The target is a lipocalin-like domain-containing protein from Roseivirga.

Target sequence: MKLTKLLFFGLALCAMSSCSKTNNAEFIIGEWYNESMIVTIDHGKPEETAFKVPIGSWEEILGIKPILTTYTIDGNYTSIYTDLSGEVSMETFGTWEVKGDSIYLTENDITTAYKFVWMDGKAEFTGFLDWDEDGLPDDLYSGIQIKK

Starting minibinder sequence: QRYYRFVGGGKGYRRIRPLFLRFLRFRRDPRLSNVDFDDYDLDNLPDDFDDDDEFERFLDRYDPLFRLLFRFLRQ

Computed backbone of the complex, before any changes:
Amino acid sequence: MKLTKLLFFGLALCAMSSCSKTNNAEFIIGEWYNESMIVTIDHGKPEETAFKVPIGSWEEILGIKPILTTYTIDGNYTSIYTDLSGEVSMETFGTWEVKGDSIYLTENDITTAYKFVWMDGKAEFTGFLDWDEDGLPDDLYSGIQIKK
Amino acid sequence: QRYYRFVGGGKGYRRIRPLFLRFLRFRRDPRLSNVDFDDYDLDNLPDDFDDDDEFERFLDRYDPLFRLLFRFLRQ
């Protein structure tokens, strides 16, 4: 009797986790804005360093509002950059595709992959970039965005 | 075609220029980047443009740096 209850609990937990993963594309669709980020230049090398934007510091450090990114069901996205006065300065756009727990963003035929982890109304996006343009994607991005 | 657009052309650029300069200063730190920025006149970046052709040539020249900035901030 006690053993049967433990097995039932284990199955329920697995089902909840499995359902969360199978709906990843549906979780991405909508509006997102930045909460925090860390960009680590030359990740894993002795000269490694980081640019950090902690929670609550986005406007102070970057001098802009959090960026509003909208993913639509048609596979397009836009990001809107707004200055501190509330005026839109610029926008970016491209296409997106979710495969498993990764999102692939494509702008002008260049595709960047970000792994994401869903966290109660937020997601952490992580990816490797080639910021120092040495031909190796050894700069690590980690950012948390809030889903509206 | 670029995957970004400055709202109002040079006016939109002027509004985001302080962020761009802050990013470029971060990227020029020798401890942070091996990229040679000598191909760019970063200390004399325009803050205004008299015509659209001049602005478009500026964007074409600096497009790689704008791309890095937007990837830095977007995700």

All structures and effects described here come from computer predictions, and none has been measured.

What does S33G do in a loop of the starting binder?

It gives what is expected to be a stronger binder, and this becomes the best design so far. S33 only grazes the target's D132, glycine makes no lasting contact, and the binder's Q75 stops resting against target Y141. These contacts do not explain the gain, though glycine may let the loop bend more comfortably.

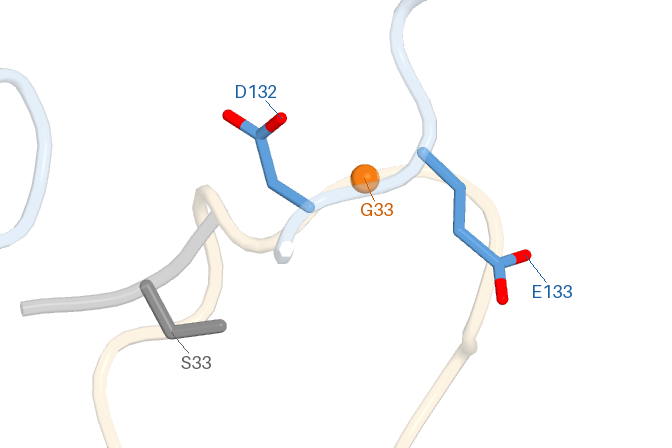
S33G with the old binder overlaid on the new pose, showing the old side chain in gray, the new residue in orange and target D132 and E133 in blue. Here and below, any dashes link polar atoms that lie close in one sampled model; the text counts only contacts that most of the models share.

How does I16F, in the binder's first helix, fare?

This mutant is expected to be a much weaker binder and is dropped. I16 sits against the target's Y81 and M90, while with phenylalanine the binder cannot be placed reliably. A larger, flat ring may be awkward in this particular sequence, but no dependable structure shows why.

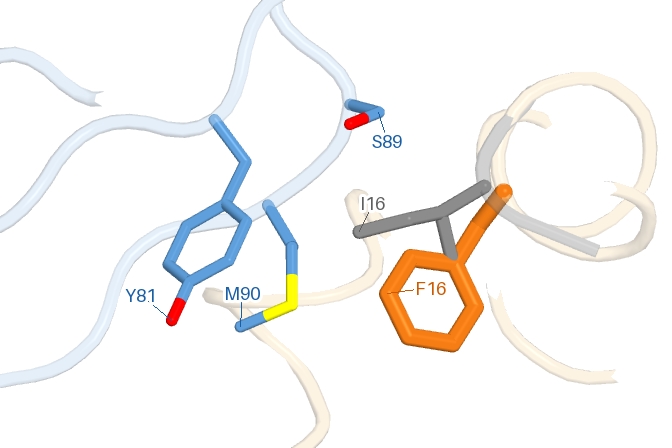
I16F overlaid on the earlier pose, beside target Y81, S89 and M90.

What happens with R71Q in the second helix?

A weaker binder is expected, so arginine stays. R71 brushes the target's I110 and L129, whereas glutamine hydrogen bonds to target W131 and, through the backbone, to Y114. The binder's Q75 also settles back against target Y141. However, binder F70 loses target Y81 and binder L73 loses target L62, and those nonpolar contacts may be worth more than the new ones.

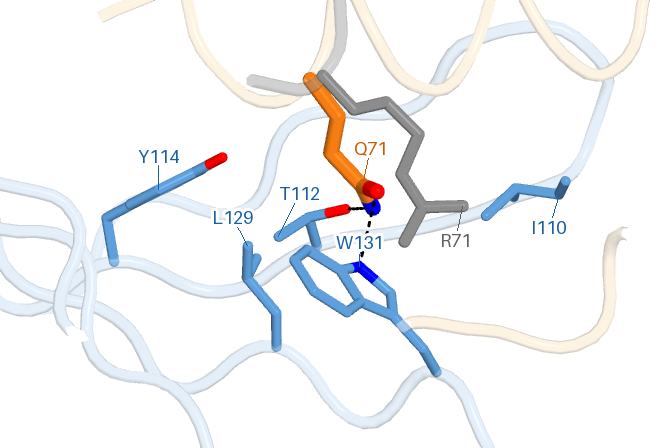
R71Q among target I110, T112, Y114, L129 and W131.

What about R67Y/R71I/R74M, across the second helix and the tail?

The prediction is a far weaker binder, with no dependable placement, and the mutant is discarded. The binder's R67 and R71 make only glancing contacts, but R74 lies against target L105 and Y114 and forms a salt bridge with E107. Methionine cannot supply that charge, a plausible cause that is not separated from the other two mutations.

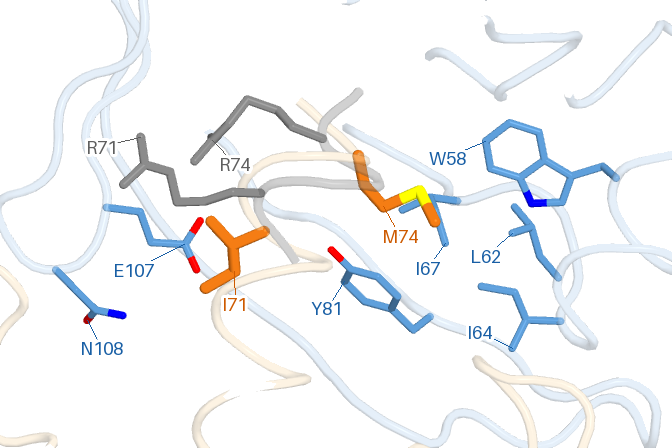
R74M and R71I with target W58, L62, I64, I67, Y81, E107 and N108.

Where does Q1L/L32S/F72L lead?

It leads to a design expected to bind much more weakly, which is not kept. The binder's loop residues Q1 and L32 have little or no contact, while F72 in the second helix nestles among target M37, V39, F51 and W131. Leucine may fill this hydrophobic patch less well, although the mutant's structure is too uncertain to confirm it.

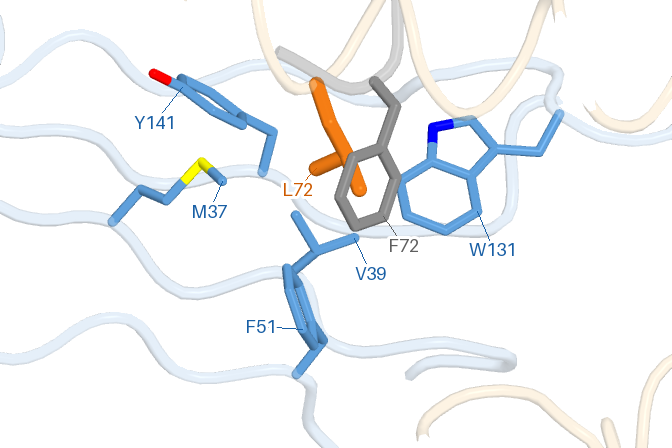
F72L with target M37, V39, F51, W131 and Y141.

How does the first helix respond to F23Y/F26Y?

A much weaker binder is expected, and both phenylalanines stay. The binder's F23 leans on target W131, and its F26 on target I41, A50 and F51. The mutant has no trustworthy fit. Each tyrosine adds a hydroxyl, which may be costly to bury against such a nonpolar surface.

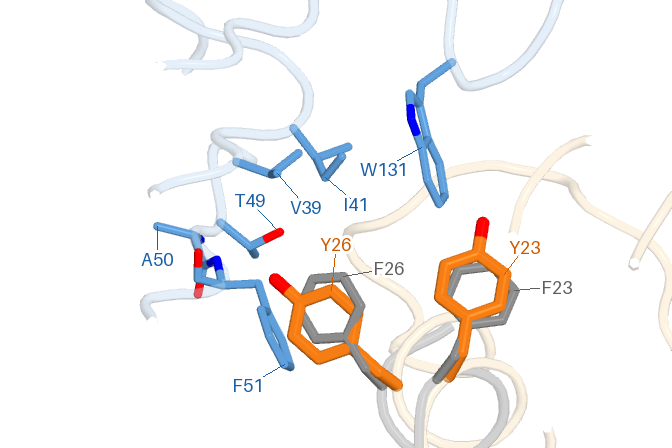
F23Y and F26Y overlaid on the earlier pose, near target I41, A50, F51 and W131.

What is the effect of R5H/Q75N, in the binder's strand and at its C-terminus?

The pair is expected to make a far weaker binder and is set aside. R5 pairs its backbone with the target's E91, forms a salt bridge to it and lies over F93, while Q75 makes backbone hydrogen bonds to target Y141 and Q145. No reliable complex emerges for the mutant. Histidine, being shorter and mostly neutral, would probably give up the salt bridge, but the shorter asparagine may also matter.

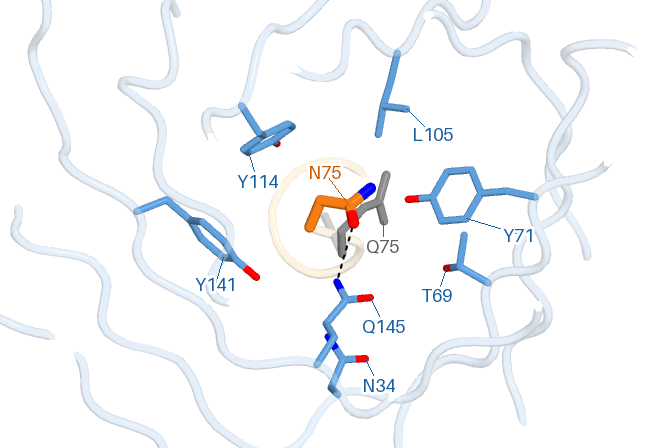
Q75N with target Y71, L105, Y114, Y141 and Q145.

What comes of combining Y3S/I16F/R31D?

This mutant is expected to be a stronger binder and becomes the best design so far, with S33G retained. Just before the binder's strand, S3 keeps tyrosine's backbone pairing with target F93 and its contact with E107, gives up T92, and adds hydrogen bonds to N108. A small polar side chain may suit that spot. Binder D31, in a loop, only skims target E47 and T49, much as arginine skimmed E47.

Binder F16 meets target Y81 and M90 as isoleucine did, though binder F70 leaves Y81 and binder R15 fits less closely against target D83. Since I16F alone was strongly unfavorable, its effect seems to depend on the rest of the sequence. No single mutation can be credited.

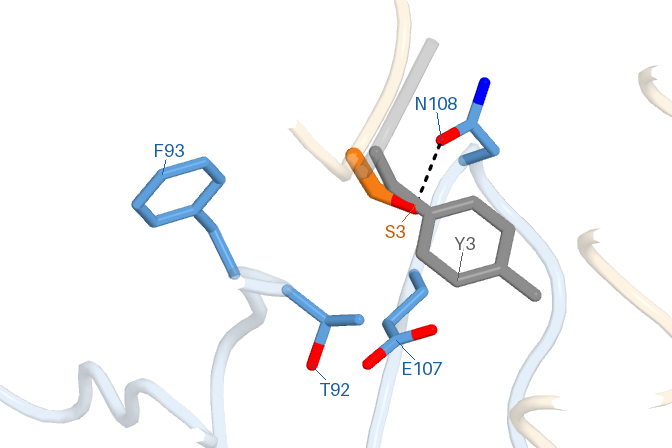
Y3S beside target T92, F93, E107 and N108.

How does R15V/L73K/Q75D compare?

It is expected to be a much weaker binder, lacks a credible placement and is rejected. The binder's R15 has a salt bridge to target D83, its L73 rests on target M37 and L62, and its Q75 hydrogen bonds to target Y71 beside F125. Removing the charge pair could hurt, as could bringing new charges next to nonpolar residues.

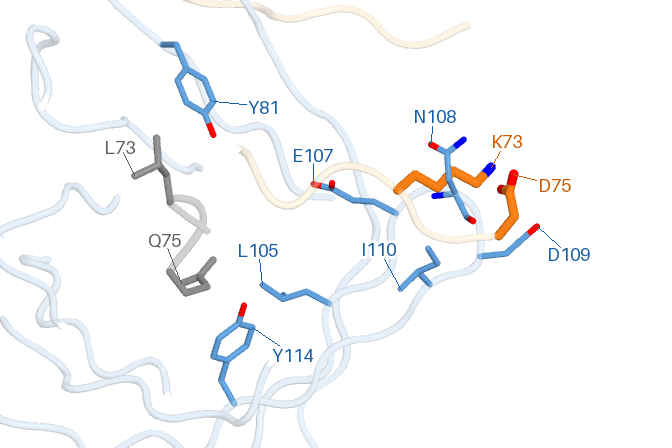
L73K and Q75D overlaid on the earlier pose, with target Y81, L105, E107, N108 and Y114.

What does R5I/L19F do to the strand and first helix?

Predicted binding is far weaker, so neither mutation is adopted. Isoleucine cannot reproduce the salt bridge from binder R5 to target E91. Binder L19 fits against target L62, I64 and Y81, where phenylalanine may be too bulky. Both explanations are inferences, because the mutant's position on the target is unresolved.

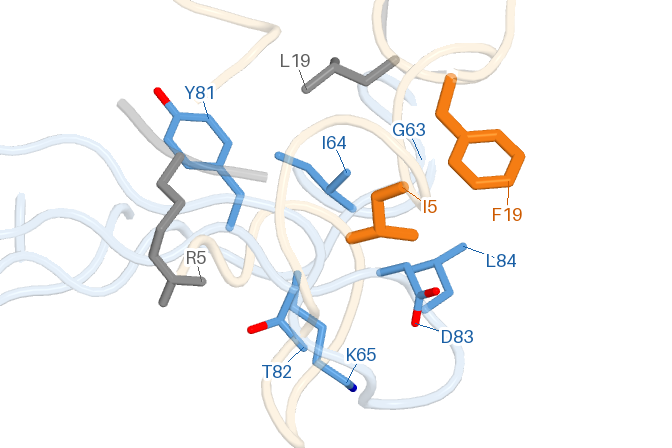
R5I and L19F overlaid on the earlier pose, near target I64, K65, Y81 and D83.

What if the strand carries Y4T alone?

A much weaker binder is expected, and tyrosine stays. Y4 lies against the target's T92, whereas threonine contacts M90 instead. Threonine generally suits strands, so the loss suggests that the reach and broad surface of the ring matter here.

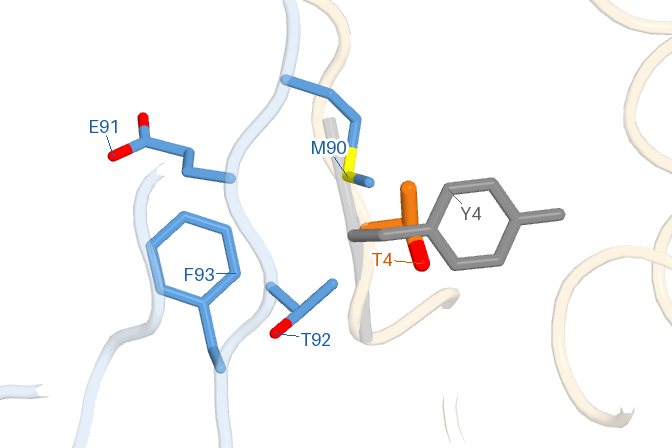
Y4T alongside target M90, E91, T92 and F93.

How does L68R in the second helix turn out?

The mutant is expected to bind about equally well, and the best design so far keeps leucine. L68 touches the target's W131, while arginine turns to target E133 and forms a salt bridge. The binder's F26 also loses contact with W131. The new charge pair may roughly offset the lost hydrophobic contact.

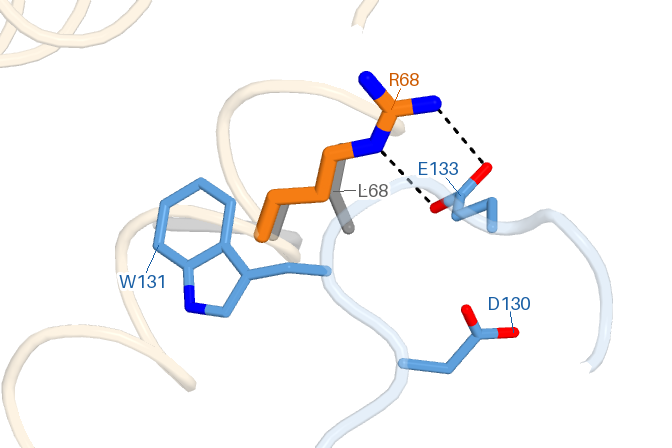
L68R near target D130, W131 and E133.

What follows from R27A/L65N, one mutation in each helix?

The result is expected to be a stronger binder, and both mutations join the best design so far. A27 still touches the target's W131, though arginine's hydrogen bond to that residue's backbone is gone. Binder position 65 has no lasting target contact before or after. Elsewhere, binder V7 gains target M90 and binder L19 loses target Y81. The contacts offer no clear explanation, although alanine's preference for helices could contribute.

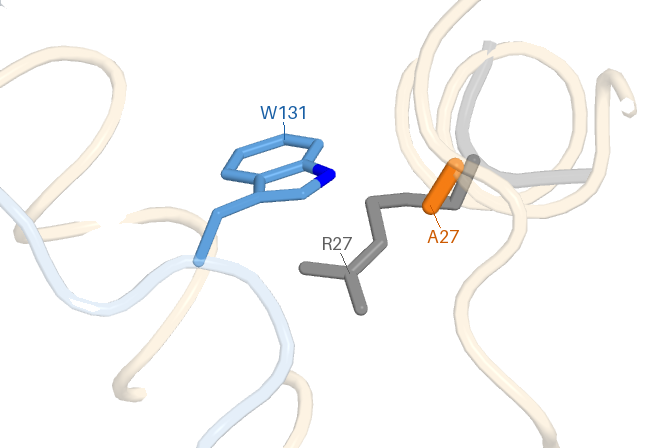
R27A next to target W131.

How does the design fare with Q1V/F6N/R71Q?

It is expected to become a far weaker binder, with no well-defined placement, so the mutant is dropped. Binder Q1 hardly reaches target N108, but F6 covers target M90, and R71 now forms a salt bridge with target E133. The mutations remove both that ring and that charge. R71Q was unfavorable alone in an earlier design, though its share here is unknown.

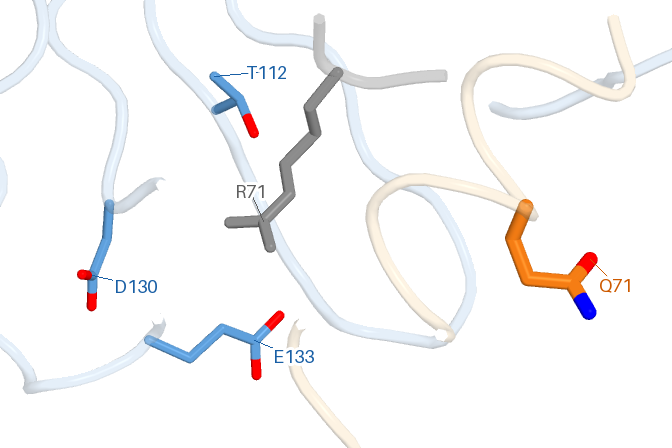
R71Q overlaid on the earlier pose, with target T112, D130 and E133.

And what of R2T/R5N/R22I?

A much weaker binder is predicted, and none of the three is kept. The binder's R2 is peripheral, but R5 pairs with target E91, and R22 in the first helix lies along target I61 and L62 while hydrogen bonding to the I61 backbone. The mutant complex is uncertain. Asparagine lacks the charge and isoleucine lacks a side-chain hydrogen bond donor, so either could be responsible.

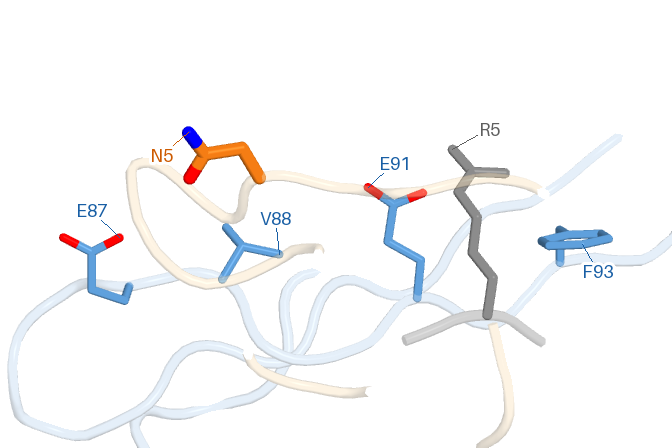
R5N overlaid on the earlier pose, with target E87, V88, E91 and F93.

What does Y4V do in the strand?

This mutant is expected to be a far weaker binder and is not carried forward. Valine only brushes the target's M90, E91 and T92, where tyrosine sat steadily against T92. Binder V7 also loses target M90, and binder R74 loses target L105 and a hydrogen bond to Y77. Together with Y4T, this suggests that a short branched side chain, polar or not, cannot stand in for the ring.

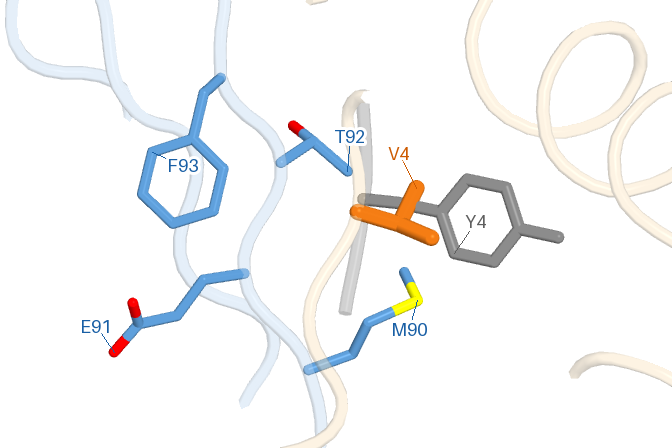
Y4V alongside target M90, E91, T92 and F93.

What happens when R5K/R15M/R67K replaces three arginines?

The expectation is a much weaker binder, so the arginines remain. The binder shifts on the target, and K5 merely grazes target M90, without R5's backbone pairing or salt bridge to E91. M15 just reaches target S89, whereas R15 touched E87 and hydrogen bonded to the V88 backbone. K67 loses R67's contact with target N108, and binder V7 and R74 lose contacts too. Positive charge alone may not replace arginine's reach and hydrogen bonding, although R15M could also account for the loss.

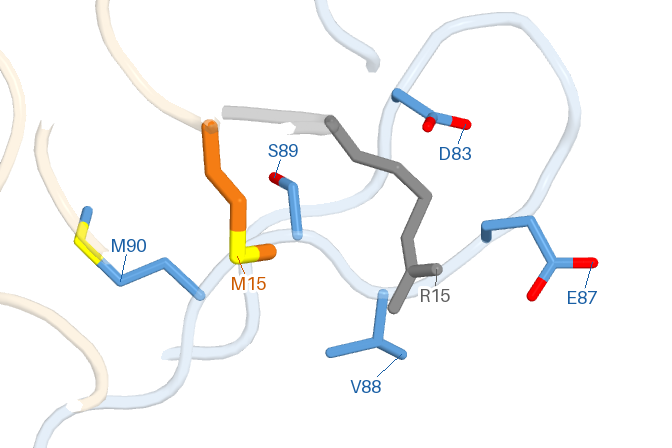
R15M with target D83, E87, V88, S89 and M90.

What is the outcome of Y4H/R67Y/F72P?

It is expected to be a far weaker binder, cannot be positioned with any certainty and is discarded. The binder's Y4 contacts target T92, its R67 contacts target N108, and its F72 fills the target patch around V39 and F51. Proline removes that ring and may distort the second helix, though the other mutations could add to the damage.

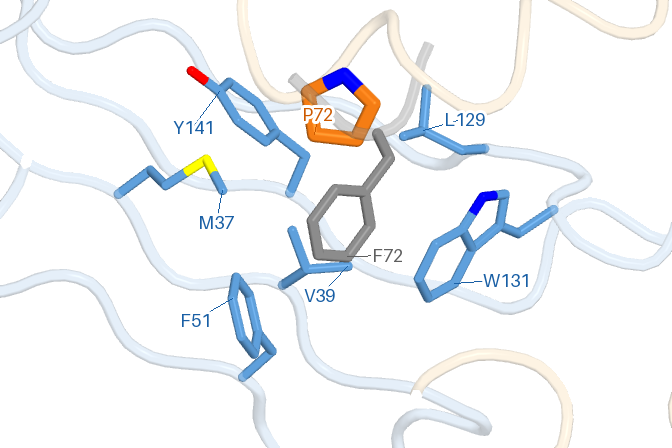
F72P with target M37, V39, F51, L129, W131 and Y141.

Which design comes out best overall?

It is the one carrying Y3S/I16F/R27A/R31D/S33G/L65N. It is expected to be a much stronger binder than the starting design, and its interface is predicted with confidence.

Final sequence: QRSYRFVGGGKGYRRFRPLFLRFLRFARDPDLGNVDFDDYDLDNLPDDFDDDDEFERFLDRYDPNFRLLFRFLRQ

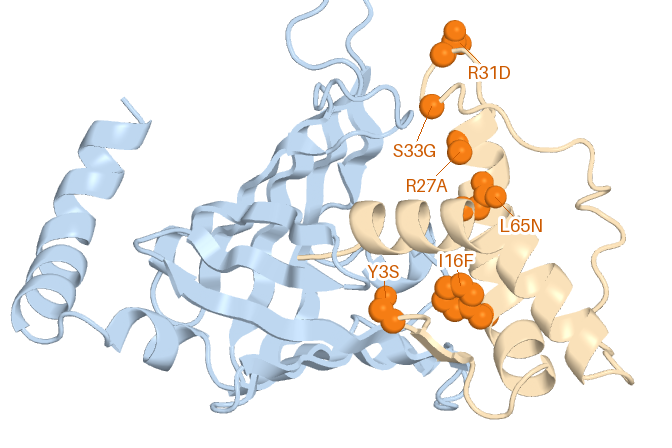
The whole final complex, with the target in pale blue, the binder in pale orange and the side chains that differ from the start as orange spheres.

What does this target want from a binder?

The predictions favor a short binder strand and flanking residues whose backbone pairs with target S89, E91 and F93. Tyrosine at binder position 4 has the clearest support, since threonine and valine each cost a great deal on their own. The favored design also has serine at 3 beside target N108, arginine at 5 for target E91, and hydrophobic F6 and V7 over target M90. Every mutant lacking R5 is predicted to bind far more weakly, though each carries other mutations too.

On the helices, the predictions favor nonpolar side chains: binder F16 against target Y81 and M90, binder L19 and L73 against target L62, and binder F23, F26 and F72 around the target surface formed by M37, V39, F51 and W131. Long polar side chains complete the interface, with binder R15 and R22 bonding to the target backbone, binder R71 and R74 pairing with target E133 and E107, and binder Q75 bonding to target Y71 and Q145. Most of this evidence comes from combined mutations, so it is less certain for any one position.

There is room for change at binder positions 27, 31, 33 and 65, and position 68 accepts leucine or arginine. The predictions argue against shrinking the binder's rings at 4 and 72, adding polar groups to its hydrophobic face, or removing the arginines that pair with target glutamates. They also favor judging each mutation in context, since I16F is unfavorable alone yet belongs to the best design.